Biochemist: The target is a DUF1801 domain-containing protein from Oscillospiraceae: MKELSEVIYKVKTHPWVARFASEYRFPGWYIDTNGCYGCLLSKYWISVFVNDYDKTLDITVDTIGKSGYLDKNLELETAEDDAALAAIARRLMSQYAEKC

The starting antibody's heavy chain (HC) and light chain (LC), each numbered sequentially, are: VH: QVQLPESGPRLVKPSETLSLTCSVSGEGADIHFAIWTWIRQHPGKGLEWIGNILNRELIVYSPSLKTRLTISIDTSKNQFYLRLNSATAADTAVYYCARVDLSRYEGGHWDLGLDVWGQGTTVTVSS VL: DIVMTQSPLSLPVTPGEPASISCRSSQSVQNEDGKNKLDWYLQKPGQSPQLLIYLASYRDSGVPDRFSGSGSGTYFTLKISRVEAEDVGVYYCMQILEAPPTFGQGTKVEIK

A model of the two together, with the target as the first chain:
Amino acid sequence: MKELSEVIYKVKTHPWVARFASEYRFPGWYIDTNGCYGCLLSKYWISVFVNDYDKTLDITVDTIGKSGYLDKNLELETAEDDAALAAIARRLMSQYAEKC
Amino acid sequence: QVQLPESGPRLVKPSETLSLTCSVSGEGADIHFAIWTWIRQHPGKGLEWIGNILNRELIVYSPSLKTRLTISIDTSKNQFYLRLNSATAADTAVYYCARVDLSRYEGGHWDLGLDVWGQGTTVTVSS
Amino acid sequence: DIVMTQSPLSLPVTPGEPASISCRSSQSVQNEDGKNKLDWYLQKPGQSPQLLIYLASYRDSGVPDRFSGSGSGTYFTLKISRVEAEDVGVYYCMQILEAPPTFGQGTKVEIK
């Protein structure tokens, strides 16, 4: 595994998402250059991103349709701090892992 | 900017395999946060979706091509591939790779458009 | 497969005038959330297609506001309020609700 500083440098992303991902290293999750942190969980796409307008971290869960595109939004939750969002993320991961 | 050059043989003989590579490069390119897509355009005609791949595991093929079609990805090389077996003249087309960026959520909506396309590569199937 | 039918197929325009292109689907492209899974693309001469509109009505980043999309369910319209010379090319609608995703046959916009 690459050092965290090298990952953050190579992924030029929103600083808040970078700090969240470095502190809460969920197995199988990835971070991108557009300020997202998430993964494919069976037939669901789960991701965390910054809502700059509301100054929150948001988390979504979406289905993946037969076309392979994201289809139905099942969850949209927000948090104003990292610990609250991490608790939400863990709950949603557990919830949607059981529906596999 | 993300760039998606396509490469591969421009001339394929009938019954042989058409093989193309899309190389993902540039600032902002992240192989894991995208649905990687193959699209073709027959001479003088419109666009046809071929298939897409997300995260090596979720692959969807065009039903009309699926018996001959393989799409795969090598995340260590930032490349994804098209292989179309048993080529015929009907497979002559310009082939594009394209991206759906899975980080484009704004105002309660996903932008799932094909926001980056390769320049296209012409493949001719002829004896 | 969902068939996407565009009208007109050829649209000669005078610069500065409005243009309108329709796209009709053989069945609804609206998902259970009420979102119209329909995108619009422009392919300029000699270029790859470029995204204009997603979810029927939202402009992609950097797309001029003279482009607007509307419609729901099975009938959609792309409008150009004042056509410019750089707007020539072939316009395609695309549905992404059902497998396979499908394009309309294209509308060629030309300066007359």

Structural biologist: All structures and outcomes here are computed predictions, with no experimental check.

Biochemist: What does S to V at HC position 103 do?

Structural biologist: The variant is predicted to bind far more weakly. In the parent, this CDR-H3 serine hydrogen-bonds to the target's D32 and N34 and lies against C36. Valine has no hydroxyl to make those bonds, which may explain the loss, though the variant cannot be placed reliably.

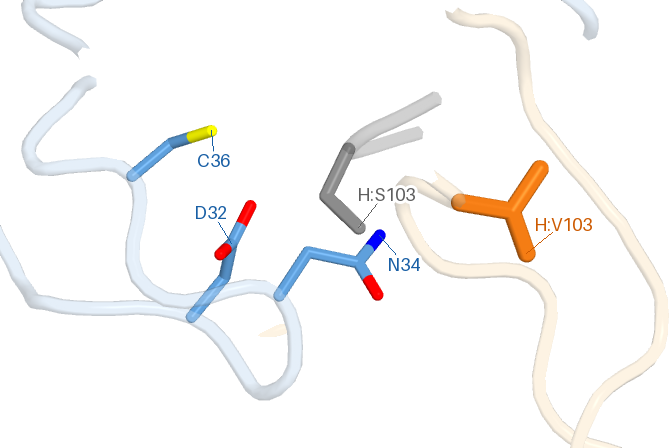
HC S103V beside target D32, N34 and C36, with the old side chain gray, the new one orange and target residues blue. In every panel, a dashed line is a polar contact in that particular model; the text goes by what most predictions agree on, which may be fewer bonds.

Biochemist: How about L to Y at HC position 102, with L to V at HC position 114?

Structural biologist: Predicted binding is much weaker. In CDR-H3, HC L102 rests against the target's W45 and L70, while HC L114 only grazes Y69. Tyrosine might crowd that hydrophobic spot, but the new arrangement is uncertain and neither swap can be singled out.

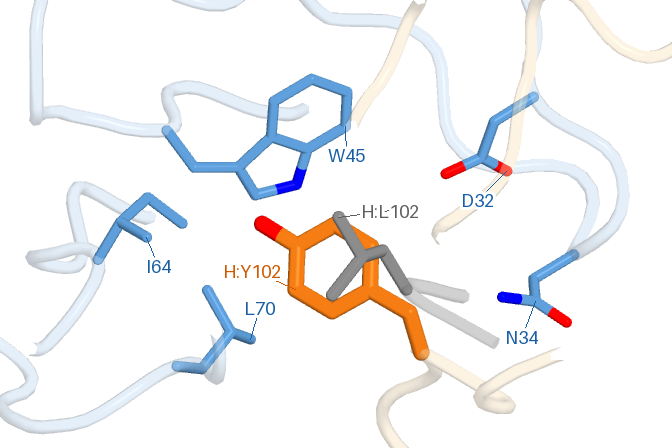
HC L102Y with target D32, N34, W45, I64 and L70.

Biochemist: And F to L at HC position 33, plus L to M at HC position 102?

Structural biologist: This pair is expected to bind far more weakly. HC F33, in CDR-H1, covers the target's Y30, I31, D32, C36, Y37, G38 and W45. Both replacements are hydrophobic, so shape probably matters too, although there is no dependable structure to show what changes.

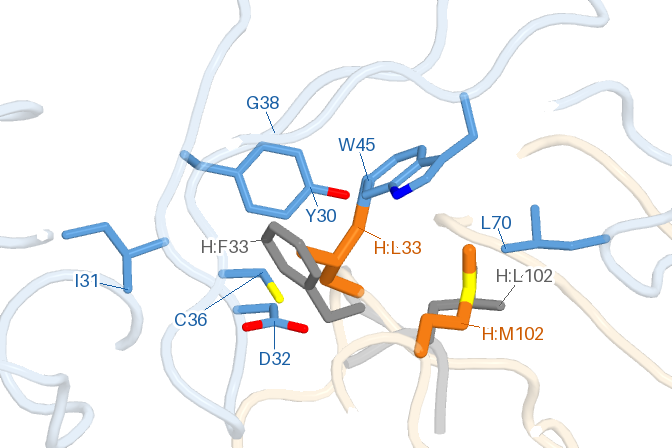
HC F33L and L102M with target residues including Y30, C36, W45 and L70.

Biochemist: What happens with N to D at HC position 55?

Structural biologist: Predicted binding is about the same, so the parent stays. This CDR-H2 residue keeps its contact with the target's L40 and adds W45, while HC L54 and L58 lose L40. Aspartate is close to asparagine in shape, and its charge seems tolerated.

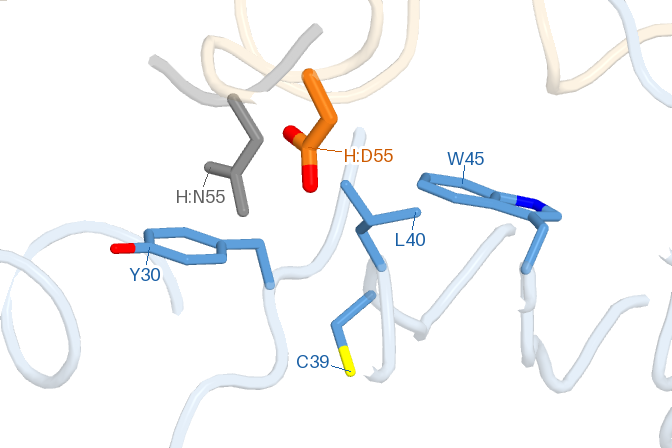
HC N55D with target Y30, C39, L40 and W45.

Biochemist: What about D to F at LC position 60?

Structural biologist: It is predicted to bind more tightly and becomes the parent. Neither residue at this CDR-L2 position makes steady contact with the target, so any effect is presumably indirect. The target's Y69 gains contact with HC I35 and hydrogen bonds with HC T37 and W49, while some CDR-H3 contacts disappear. How the swap causes this is unclear.

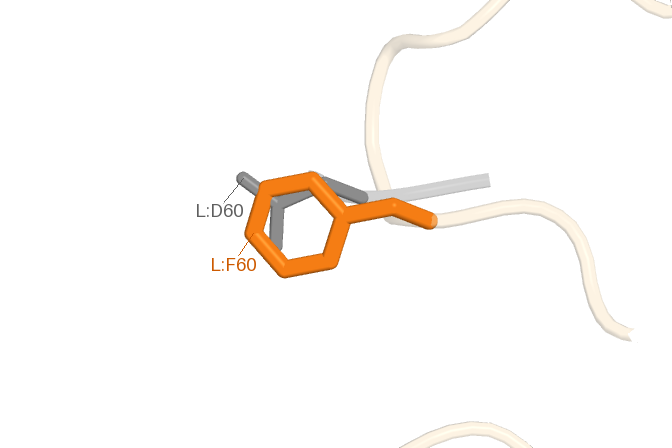
LC D60F, with no target residue close enough to draw.

Biochemist: Take F to L at HC position 33, with L to F at HC position 102.

Structural biologist: The prediction is much weaker binding. The antibody shifts on the target, with HC L33 retaining only C36 and HC F102 touching L70 but no longer W45. Moving the aromatic ring between these positions apparently spoils the fit, though the swaps' shares cannot be separated.

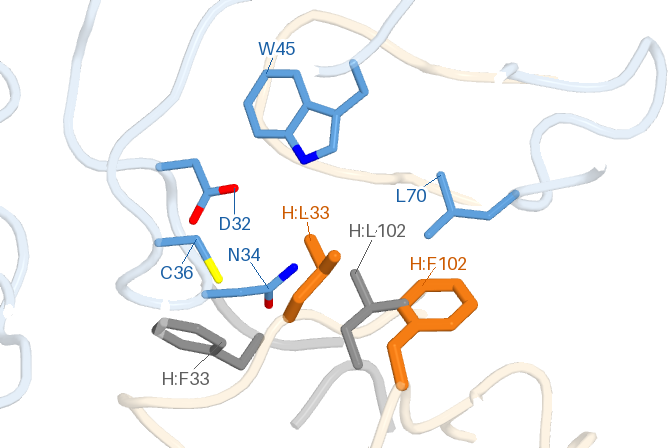
HC F33L and L102F with target D32, N34, C36, W45 and L70, the old binder overlaid on the new pose.

Biochemist: What does T to D at HC position 37 give?

Structural biologist: Little changes in predicted binding, and the swap is not kept. Like threonine, aspartate at this CDR-H1 position hydrogen-bonds to the target's Y69, and it also lies against it. HC N52 loses its own bond to Y69, so gains and losses may cancel.

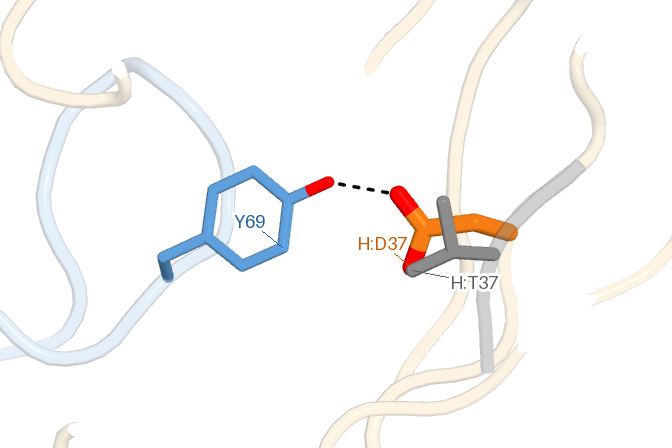
HC T37D with target Y69.

Biochemist: And D to S at LC position 33?

Structural biologist: It is expected to bind about as tightly as the parent, which stays. The CDR-L1 aspartate lies along the target's K72 and hydrogen-bonds to the N73 backbone. Serine merely brushes K72, suggesting that those contacts are dispensable.

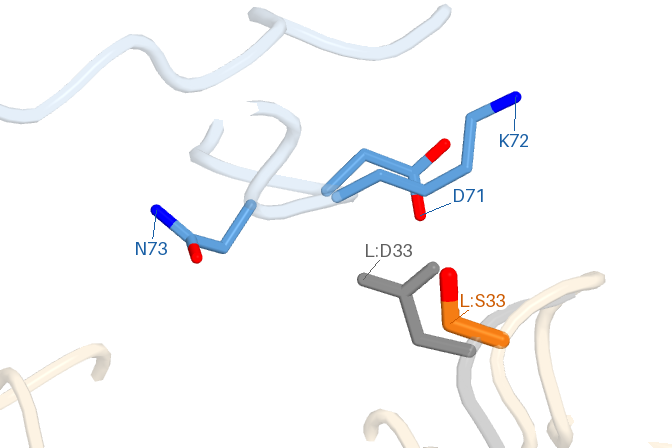
LC D33S with target D71, K72 and N73.

Biochemist: How does K to R at LC position 37 fare?

Structural biologist: It is predicted to bind far more weakly. The CDR-L1 lysine hydrogen-bonds to the target's L70 backbone, whereas arginine bonds to the D71 backbone. HC I35, T37 and W49 also lose their contacts with Y69. The charge is unchanged, so the bulkier tip may be altering how that target loop sits.

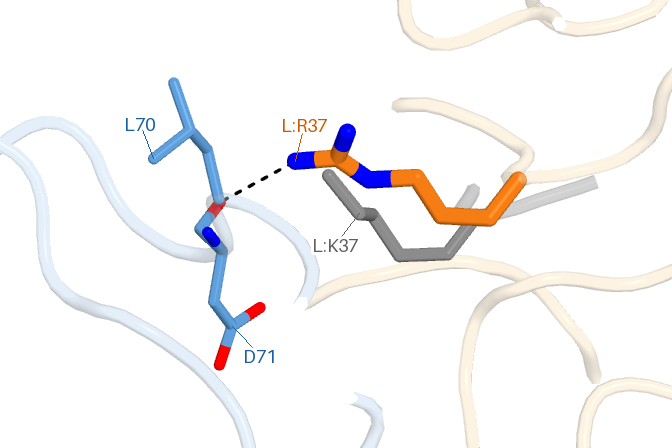
LC K37R with target L70 and D71.

Biochemist: What about K to N at LC position 35?

Structural biologist: Weaker binding is predicted. This CDR-L1 lysine just reaches the target's D71 and N73, and asparagine makes no lasting contact. Positive charge near D71 may help, but such faint contacts do not settle the explanation.

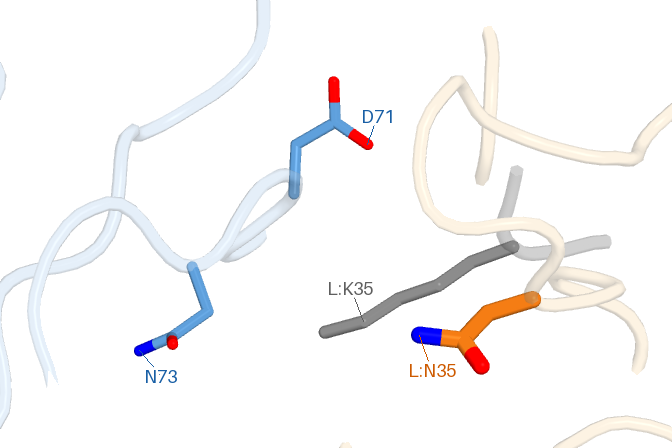
LC K35N with target D71 and N73.

Biochemist: Consider Y to D at HC position 105, with L to N at LC position 97.

Structural biologist: Together they are predicted to bind more weakly. HC Y105, in CDR-H3, sits against the target's F49, and LC L97, in CDR-L3, skims S67 and D71. Neither replacement keeps a steady contact, and HC E106 approaches the target's like-charged D52. Lost aromatic contact and repulsion could both contribute, but neither swap is isolated.

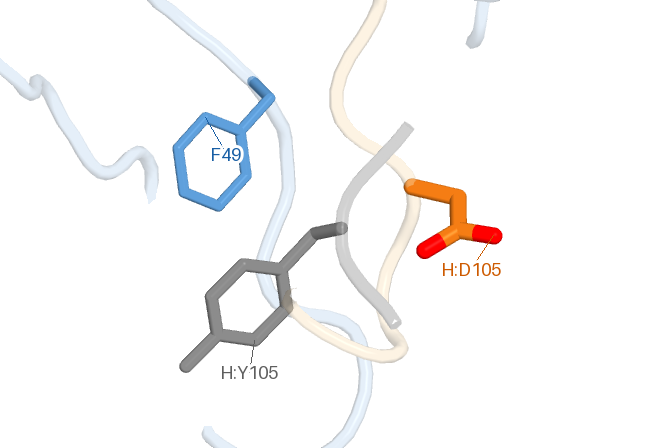
HC Y105D with target F49.

Biochemist: And D to R at HC position 111, with D to Q at LC position 33?

Structural biologist: Predicted binding holds roughly level, and neither is kept. HC position 111, in CDR-H3, loses contact with the target's L70, while neighbouring HC W110 and L112 pick it up. LC Q33 preserves the K72 contact and N73 backbone bond. As with serine, that position appears not to need a negative charge.

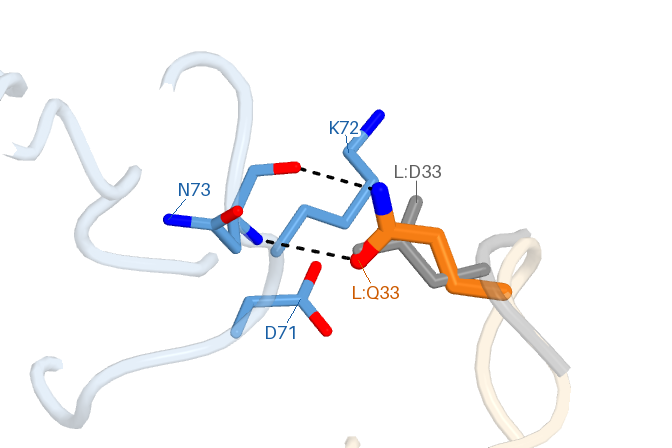
LC D33Q with target D71, K72 and N73.

Biochemist: What does L to M at HC position 58 do?

Structural biologist: It leaves predicted binding essentially unchanged, so leucine stays. Either side chain at this CDR-H2 position nestles against the target's L40 and I64, a hydrophobic patch that seems to accept both shapes.

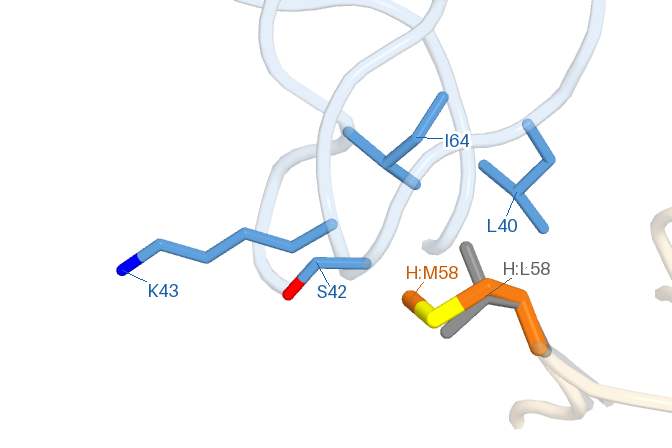
HC L58M with target L40, S42, K43 and I64.

Biochemist: How about V to E at HC position 60, with W to R at HC position 110?

Structural biologist: This pair is predicted to bind more tightly, and both swaps enter the parent. In CDR-H3, HC W110 lies against the target's C36, F49 and T60. Arginine instead forms a salt bridge with D62, hydrogen-bonds to S47 and T60, and touches L70. The HC L102 backbone also gains a bond to W45. In CDR-H2, HC V60 rests on the target's S67 and G68, which glutamate only grazes, along with K66. Arginine's match to an acid and nearby hydroxyls is a plausible explanation, but neither swap appears alone.

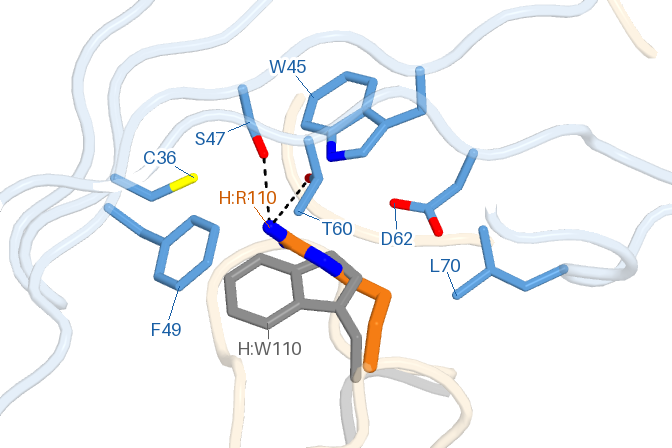
HC W110R with target residues including S47, T60, D62 and L70.

Biochemist: What happens with N to R at HC position 52?

Structural biologist: Binding is predicted to be much weaker. The CDR-H2 asparagine hydrogen-bonds to the target's S67 backbone and to Y69. Arginine still touches G68 and Y69 but trades those bonds for a link to the G68 backbone. It is probably too long to reproduce that close fit.

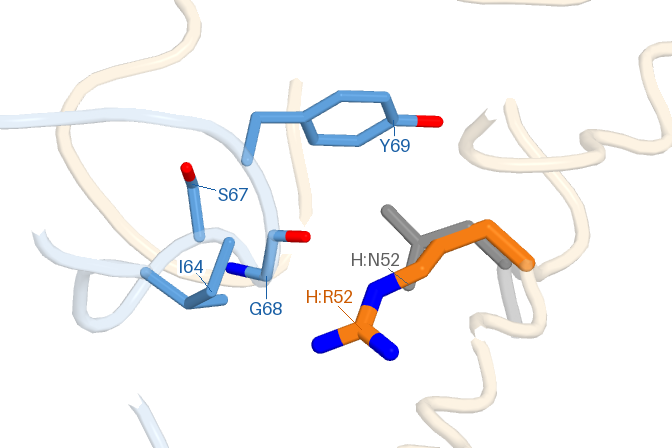
HC N52R with target I64, S67, G68 and Y69.

Biochemist: And F to R at HC position 33?

Structural biologist: This variant is expected to bind far more weakly. The antibody repositions, and arginine leaves the target's Y30, I31, D32 and W45, keeping C36, reaching F49 and hydrogen-bonding to T60. This swap stands alone and agrees with the leucine-containing pairs, suggesting that the patch needs a broad, flat ring.

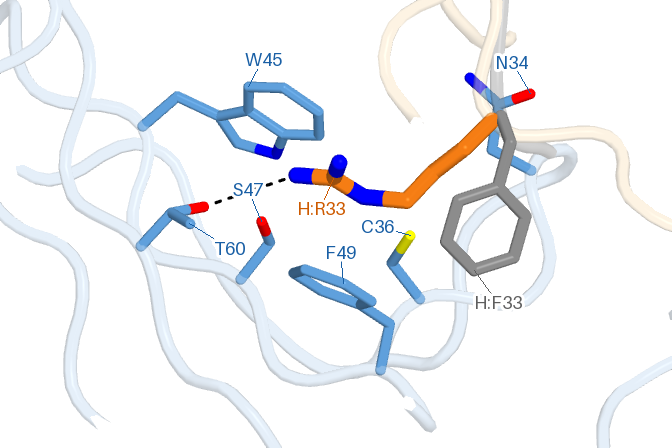
HC F33R with target residues including C36, W45, F49 and T60, the old binder overlaid on the new pose.

Biochemist: What about G to Y at HC position 28, with S to K at HC position 103?

Structural biologist: They are predicted to bind more weakly. The backbone of HC G28, in CDR-H1, hydrogen-bonds to the target's T33, which tyrosine only brushes. HC K103 touches D32 and N34 without serine's hydrogen bonds. That fits the valine result, though either swap could be responsible here.

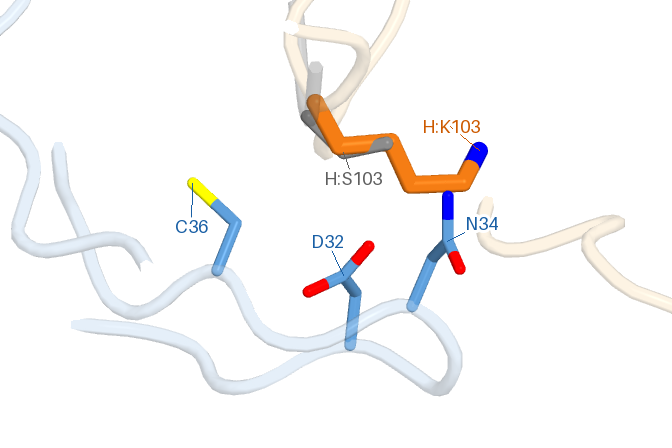
HC S103K with target D32, N34 and C36.

Biochemist: Which design comes out best overall?

Structural biologist: The one with D to F at LC position 60, V to E at HC position 60 and W to R at HC position 110. It is predicted to bind far more tightly than the start, with a confidently modelled interface: VH: QVQLPESGPRLVKPSETLSLTCSVSGEGADIHFAIWTWIRQHPGKGLEWIGNILNRELIEYSPSLKTRLTISIDTSKNQFYLRLNSATAADTAVYYCARVDLSRYEGGHRDLGLDVWGQGTTVTVSS VL: DIVMTQSPLSLPVTPGEPASISCRSSQSVQNEDGKNKLDWYLQKPGQSPQLLIYLASYRFSGVPDRFSGSGSGTYFTLKISRVEAEDVGVYYCMQILEAPPTFGQGTKVEIK

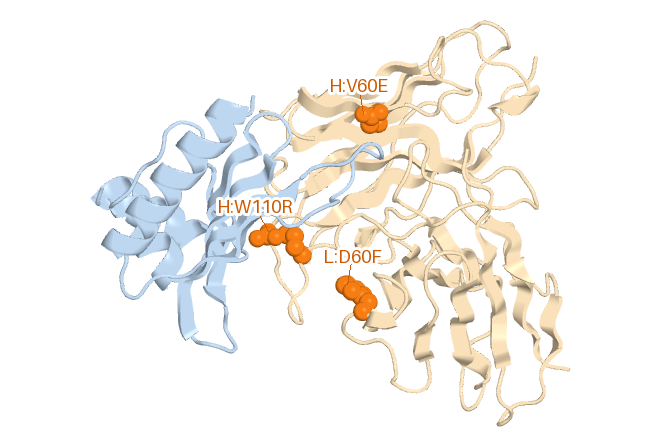
The final complex, with the target pale blue, the binder pale orange and side chains differing from the start as orange spheres.

Biochemist: So what does this target want from a binder?

Structural biologist: The predictions favor phenylalanine at HC 33 over the target's Y30, C36 and W45, and a small hydroxyl side chain at HC 103 for D32 and N34. They also favor keeping HC L102 against W45 and L70, and HC Y105 against F49, though that evidence comes from paired swaps. Arginine at HC 110, alongside glutamate at HC 60, appears to suit the target's S47, T60 and D62.

The target's loop from S67 to D71 seems to need precise hydrogen bonding. The predictions favor asparagine at HC 52, lysine at LC 37, and HC I35, T37 and W49 around Y69. Phenylalanine at LC 60 and lysine at LC 35 are also favored, for less obvious reasons. There is some latitude at HC 37, 55 and 58 and at LC 33.

The predictions argue against removing the ring at HC 33, losing the hydroxyl at HC 103, or putting arginine at HC 52 or LC 37, where it gives up the backbone bond that the shorter residue makes.